Researcher: The surface in question is a mostly helical patch of COP9 signalosome complex subunit 8, where leucines and aromatic rings lie among charged side chains. The binder is a 92-residue minibinder.

The target is: MASVEYDTKTVENLELQELESPCGIATPQLYTRLLGVYLLRNDLCNAKFLWKRIPPSIKSSHPELGHMWLVGQKMWQRDFPGIYEVLKRDWPEHLRATMDAIYEITRRRAIKLVSKAYSSINIDTFAALANVTVSEVPDVTKKEGWETDQKSKMVLPKKPDLPPEPCLPNEEHLSILTDYVSYLEN

The starting design is: GAIANDMLLSKDDQKAVIQGESDNPYVLRIRLILRKMMQAERKLASGKASEEEREEAEERIERIEKVFKRAYKDLKANRKREKKEKKKKHHH

Predicted starting complex, target first:
Amino acid sequence: MASVEYDTKTVENLELQELESPCGIATPQLYTRLLGVYLLRNDLCNAKFLWKRIPPSIKSSHPELGHMWLVGQKMWQRDFPGIYEVLKRDWPEHLRATMDAIYEITRRRAIKLVSKAYSSINIDTFAALANVTVSEVPDVTKKEGWETDQKSKMVLPKKPDLPPEPCLPNEEHLSILTDYVSYLEN
Amino acid sequence: GAIANDMLLSKDDQKAVIQGESDNPYVLRIRLILRKMMQAERKLASGKASEEEREEAEERIERIEKVFKRAYKDLKANRKREKKEKKKKHHH
């Protein structure tokens, strides 16, 4: 269960609320929501930008923000066991659904990465990436339609159907930024 | 209007806005604002947006322009404080 909304409209609304906040300083609740949705979306660049612009006084009074950013840092490193380690923390009540969702999507991402990168993978290594015990691996691979060979201690991923990869256009150009600033000065 | 590149943003700030490599929160706020403005303009340029979606984007652009003008004032004030602090250190 986790009905945390993190679609494009949700992110856009949260970012607009931050922009319209007095002096550009939003509430800790808004920063928590926005950081959470960036992590759910794997938008680590914007998560980093947000972390850098949160006032130090808010970081000090709300240490859960720094704990969330540590999860983002582990995501940057693609250190999946490290991500699971830092997620084990006792999160405040209002963050439990978000952090549970981040946990589940992280496991999904790890399994997808394995399916793309390996024709076979050691069962212990897969267990670490998917955060399960070795005895739980066959249940996980069965859900994915993969085979697990207990005798050879190997997992045999099945390559997923290839959806079209979205092309990420260059969102910013120096000339565009210069034009916007010049327009607003006039 | 005058070309205001040197008056508006230093080369370091321009690079930081494009790449997001800055510890200055005023610069990072400018980056966010410009990204949101670009997103709204792309929706208006799209031939697929409904009339309601176009109206929402136009209203969003107007709101963002107000925010940008304030954020730019704040960045300019921050730059003046930094220059004043450098002059004090230079005299000592």

Modeller: Every structure and outcome here is computed, and none is measured.

Researcher: The first step is R31Y, in binder helix 3. The start has no reliable pose, so Arg31 has no contacts to describe. What happens?

Modeller: Predicted affinity is far higher, and this becomes the running best. Tyr31 makes no consistent contact with the target, so the contacts don't explain the gain.

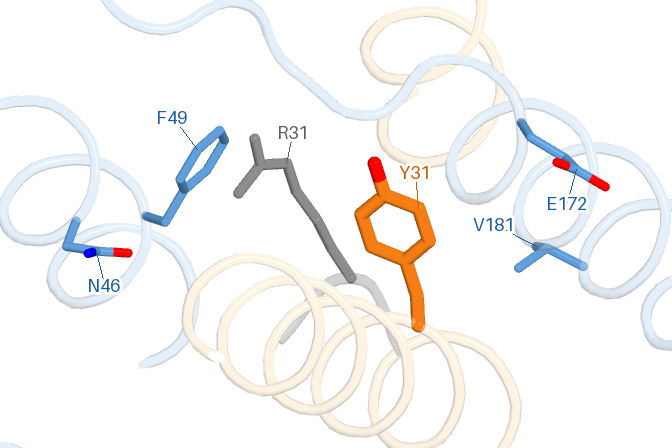
R31Y, with the old side chain gray, the new one orange, and target Asn46, Phe49, Glu172 and Val181 blue. The close-ups each come from a single predicted structure, whose polar contacts are dashed; the text counts only contacts that most of the models share.

Researcher: What about D6L in helix 1 with Q39N in helix 3? Neither old residue steadily touches the target.

Modeller: The pair has higher predicted affinity and is carried forward. In a shifted pose, binder Leu6 and Ile18 rest against target Tyr180, while Asn39 finds no steady partner. Covering that ring may help, but neither mutation is tested alone.

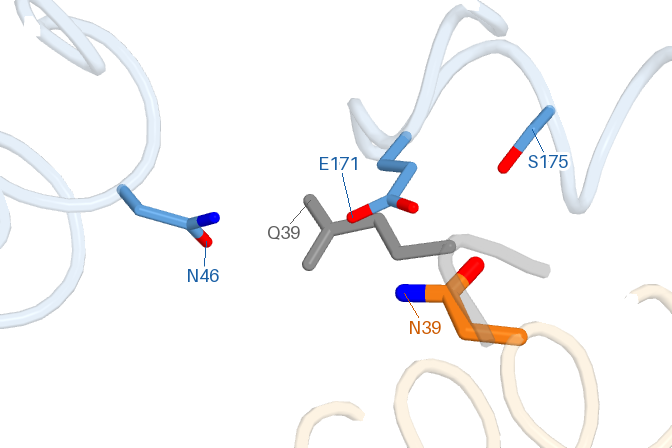
Q39N, with target Asn46, Glu171 and Ser175.

Researcher: Next come L34M and R63E. Binder Leu34, in helix 3, grazes target Ile176. Arg63, in helix 4, lies against target Leu16 and forms a salt bridge with Glu20.

Modeller: Predicted affinity is far lower, so both are dropped. The pose moves, Met34 has no stable contact, and Glu63 puts a negative charge beside target Glu20. Repulsion is a plausible cause, though L34M may contribute.

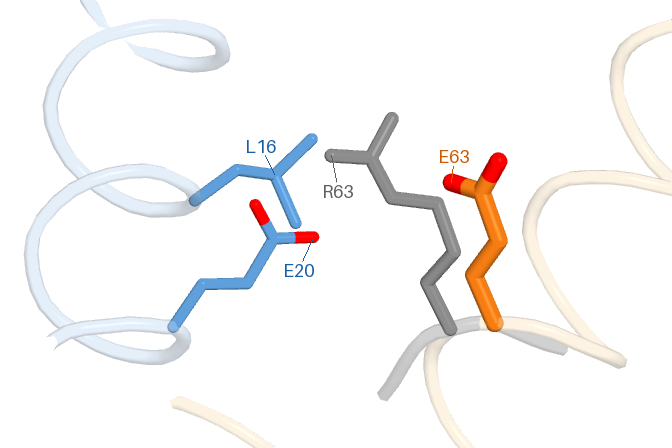
R63E, with target Leu16 and Glu20.

Researcher: And I3A? Ile3, in binder helix 1, sits against target Asp179 and Tyr183.

Modeller: The running best stays, as predicted affinity is much lower. Ala3 meets target Leu184 in an altered pose, and binder Leu6 and Ile18 leave Tyr180. The larger side chain may help hold that hydrophobic cluster together in this design.

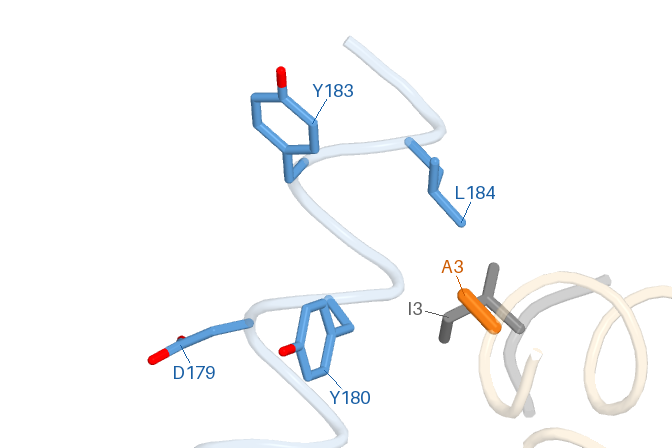
I3A, with target Asp179, Tyr180, Tyr183 and Leu184.

Researcher: L32P replaces a helix 3 leucine that touches target Leu19 and Arg53. How does it fare?

Modeller: It gives far lower predicted affinity and is set aside. Pro32 contacts target Glu15 and Arg53 as the binder shifts, and binder Lys36 loses its packing against Glu15 and Leu19. Proline cannot donate a backbone hydrogen bond, so it probably distorts the helix.

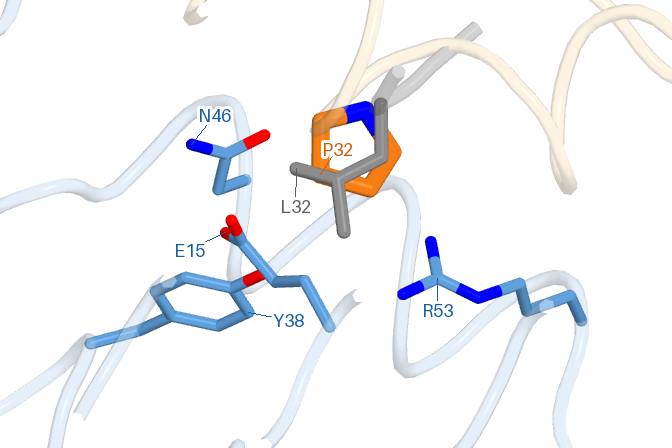
L32P, with the old binder laid onto the new pose beside target Glu15, Tyr38, Asn46 and Arg53.

Researcher: What does R63V do to the binder, given the arginine's contacts with target Leu16 and Glu20?

Modeller: Predicted affinity is much lower, and Arg63 stays. No dependable pose emerges. Valine is short and uncharged, so losing the salt bridge is a likely factor.

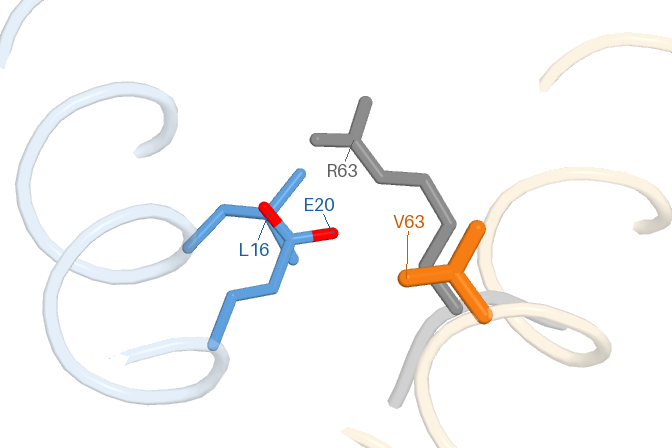
R63V, with target Leu16 and Glu20.

Researcher: And R63F, at that same contact with target Leu16 and Glu20?

Modeller: Far lower predicted affinity rules it out too. Phe63 touches both residues, but the pose changes and binder Glu56 loses its salt bridge to target Lys9. Packing alone apparently cannot replace packing combined with charge.

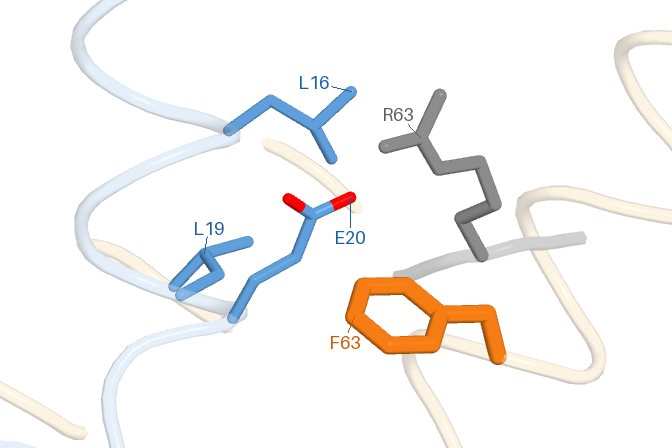
R63F, with target Leu16, Leu19 and Glu20.

Researcher: The next step is R60K in helix 4, where the arginine both leans on target Glu12 and forms a salt bridge with it.

Modeller: Predicted affinity is lower, so Arg60 remains. Lys60 keeps the bridge but loses the packing, and binder Lys43 loses its own bridge to Glu12. Arginine's broad, flat end may supply contact that lysine cannot.

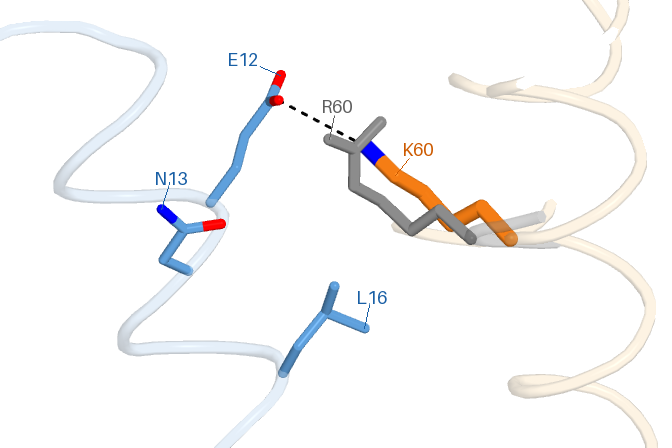
R60K, with target Glu12, Asn13 and Leu16.

Researcher: What of I3L, changing the isoleucine that rests on target Asp179 and Tyr183?

Modeller: Predicted affinity is about the same, and Ile3 is retained. Leu3 only brushes target Tyr180, which suggests that those particular contacts are dispensable when the side chain keeps its size.

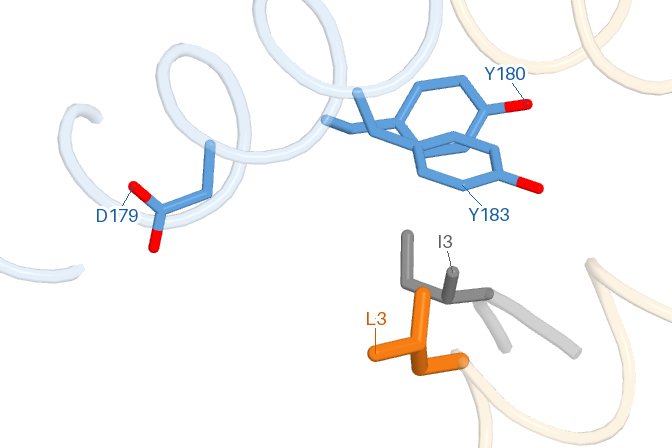
I3L, with target Asp179, Tyr180 and Tyr183.

Researcher: R29D and L32F come together in helix 3. Binder Arg29 touches target loop residues Cys23 and Gly24, and Leu32 touches target Leu19 and Arg53.

Modeller: With both, predicted affinity is far lower, and neither is kept. The binder cannot be placed with confidence. Aspartate may be too short to reach the loop, or phenylalanine may crowd the interface, but their effects cannot be separated.

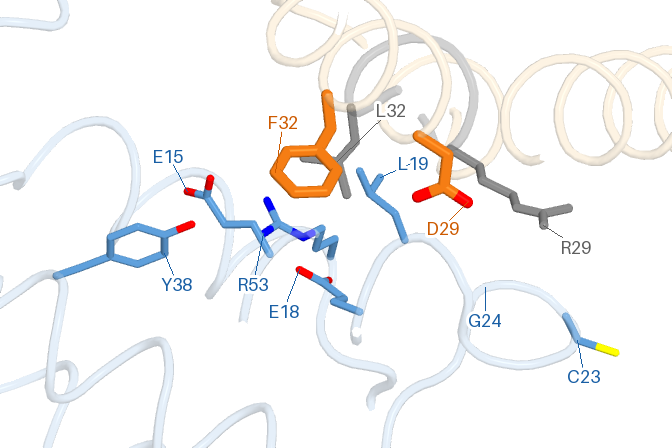
R29D and L32F, with target residues including Leu19, Cys23, Gly24 and Arg53.

Researcher: R63K puts lysine in place of the arginine that lies on target Leu16 and pairs with Glu20. What follows?

Modeller: Predicted affinity is again much lower, leaving the running best as it is. Lys63 holds no lasting contact, and in the shifted pose binder Val67 leaves target Glu20. Taken together, the replacements suggest that this site needs arginine's reach and shape as well as its charge.

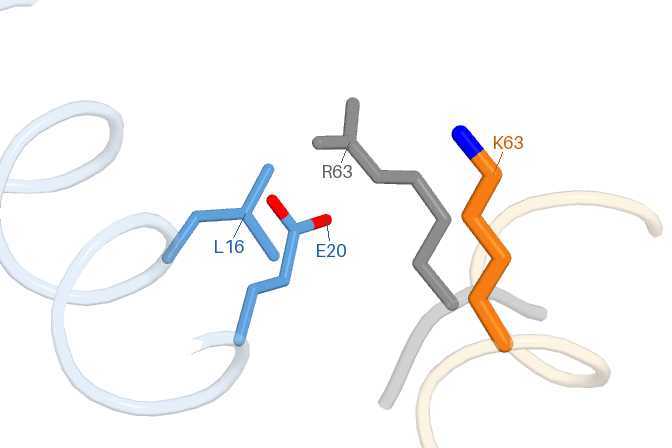
R63K, with target Leu16 and Glu20.

Researcher: Now K36L, in helix 3. Binder Lys36 lies against target Glu15 and Leu19, with a salt bridge to Glu15 and a hydrogen bond to Asn46.

Modeller: Predicted affinity is higher, making this the running best. Leu36 nestles against target Glu12, Glu15 and Leu16. The pose adjusts, so that binder Leu28 meets target Phe49, Ile18 meets target Val181, and Asp23 pairs with target Lys52. Leucine probably suits Leu16 and the glutamates' carbon stems, and the new fit may outweigh the lost polar bonds.

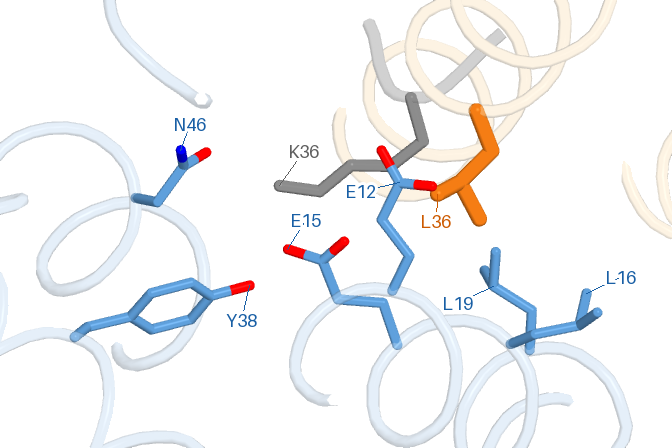
K36L, with target Glu12, Glu15, Leu16, Leu19, Tyr38 and Asn46.

Researcher: What about L36P, replacing that leucine against target Glu12, Glu15 and Leu16?

Modeller: This mutation leaves predicted affinity far lower, so Leu36 stays. There is no trustworthy pose. As at position 32, proline likely disrupts the helix while removing a packing side chain.

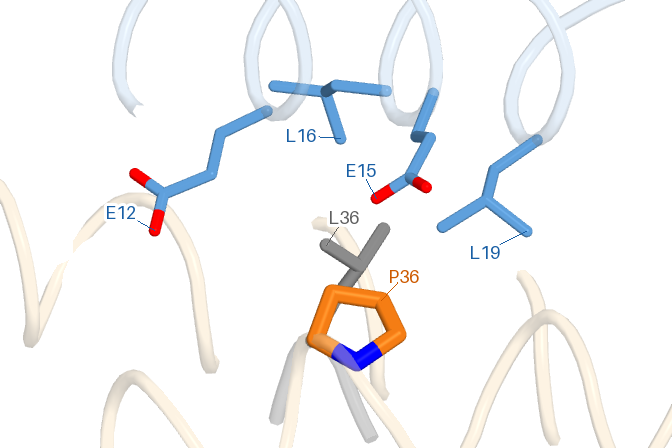
L36P, with target Glu12, Glu15, Leu16 and Leu19.

Researcher: I3L comes up on the current running best, where binder Ile3 rests on target Tyr180. What happens here?

Modeller: Predicted affinity is essentially unchanged, and isoleucine stays. Leu3 has no persistent contact, and binder Ile18 and Tyr31 lose target Val181 and Leu177, respectively. This part of the interface seems to tolerate some loosening.

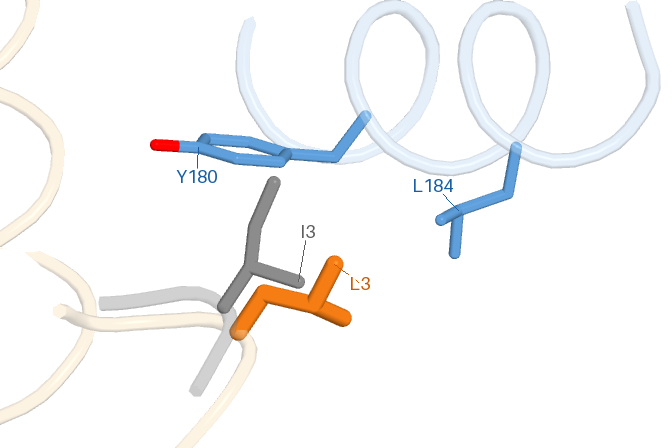
I3L, with target Tyr180 and Leu184.

Researcher: Then N39Y with V67M? Binder Asn39 now donates or accepts a hydrogen bond with target Glu12, and Val67, in helix 4, touches target Leu19 and Glu20.

Modeller: Together they give lower predicted affinity and are dropped. Tyr39 lies against target Thr8 and His173, and Met67 adds target Leu16 to valine's contacts. However, the Asn39 hydrogen bond goes, as do those from binder Arg29 and Arg60 to the target backbone. The added bulk may cost more than it gains, though either mutation could be responsible.

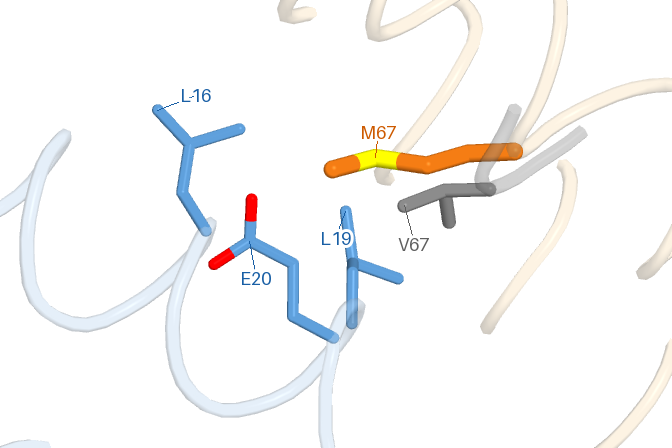
V67M, with target Leu16, Leu19 and Glu20.

Researcher: And I3A with L6F, in helix 1? Binder Ile3 sits on target Tyr180, while Leu6 now just skims target Leu184.

Modeller: Predicted affinity stays about level, so the running best stands. Ala3 lightly touches target Tyr180 and Tyr183, and Phe6 covers Tyr180 and Leu184. The ring may compensate for the smaller alanine, but the binder has also gained Leu36 since the earlier I3A step, so that is uncertain.

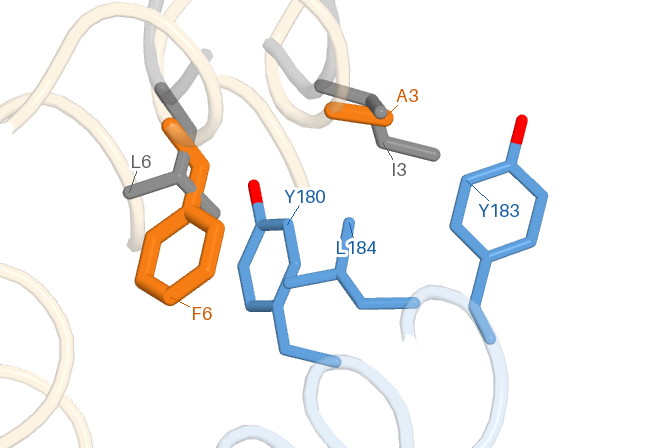
I3A and L6F, with target Tyr180, Tyr183 and Leu184.

Researcher: Which design is best overall?

Modeller: The one carrying D6L, R31Y, K36L and Q39N. Its predicted affinity is far higher than the start's, and its interface is modelled with confidence.

Its sequence is: GAIANLMLLSKDDQKAVIQGESDNPYVLRIYLILRLMMNAERKLASGKASEEEREEAEERIERIEKVFKRAYKDLKANRKREKKEKKKKHHH

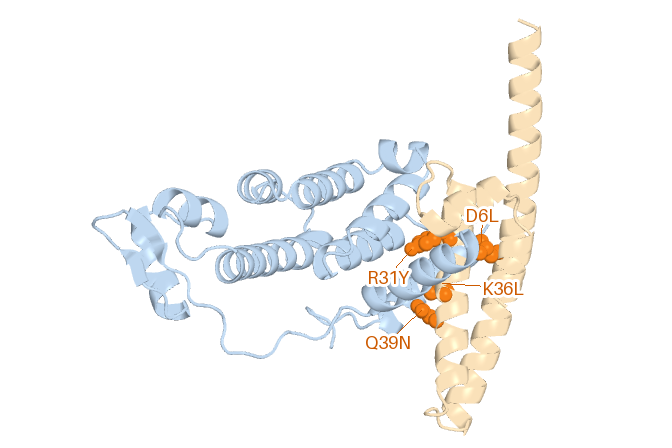
The whole final complex, with the target pale blue, the binder pale orange, and side chains that differ from the start as orange spheres.

Researcher: So what does this target want from a binder?

Modeller: The predictions favor hydrophobic packing bordered by matched charges, carried mainly by helices 3 and 4. Binder Leu32, Ile33, Leu36 and Val67 cover the area around target Leu16 and Leu19. Binder Leu28, Tyr31 and Met38 cover target Phe49, Ile176 and Leu177 between them. Nonpolar residues at binder positions 3, 6 and 18 meet the patch around target Tyr180 and Leu184, with some latitude at 3 and 6.

Among the charges, they favor arginine at 63 facing target Glu20 and at 60 near target Glu12, with lysine falling short at both. Binder Asp23, Arg35, Arg42 and Glu56 pair with target Lys52, Glu15, Glu172 and Lys9, respectively, though no step tests them. The predictions argue against proline in helix 3, against replacing Arg63, and against the pairs R29D with L32F and N39Y with V67M.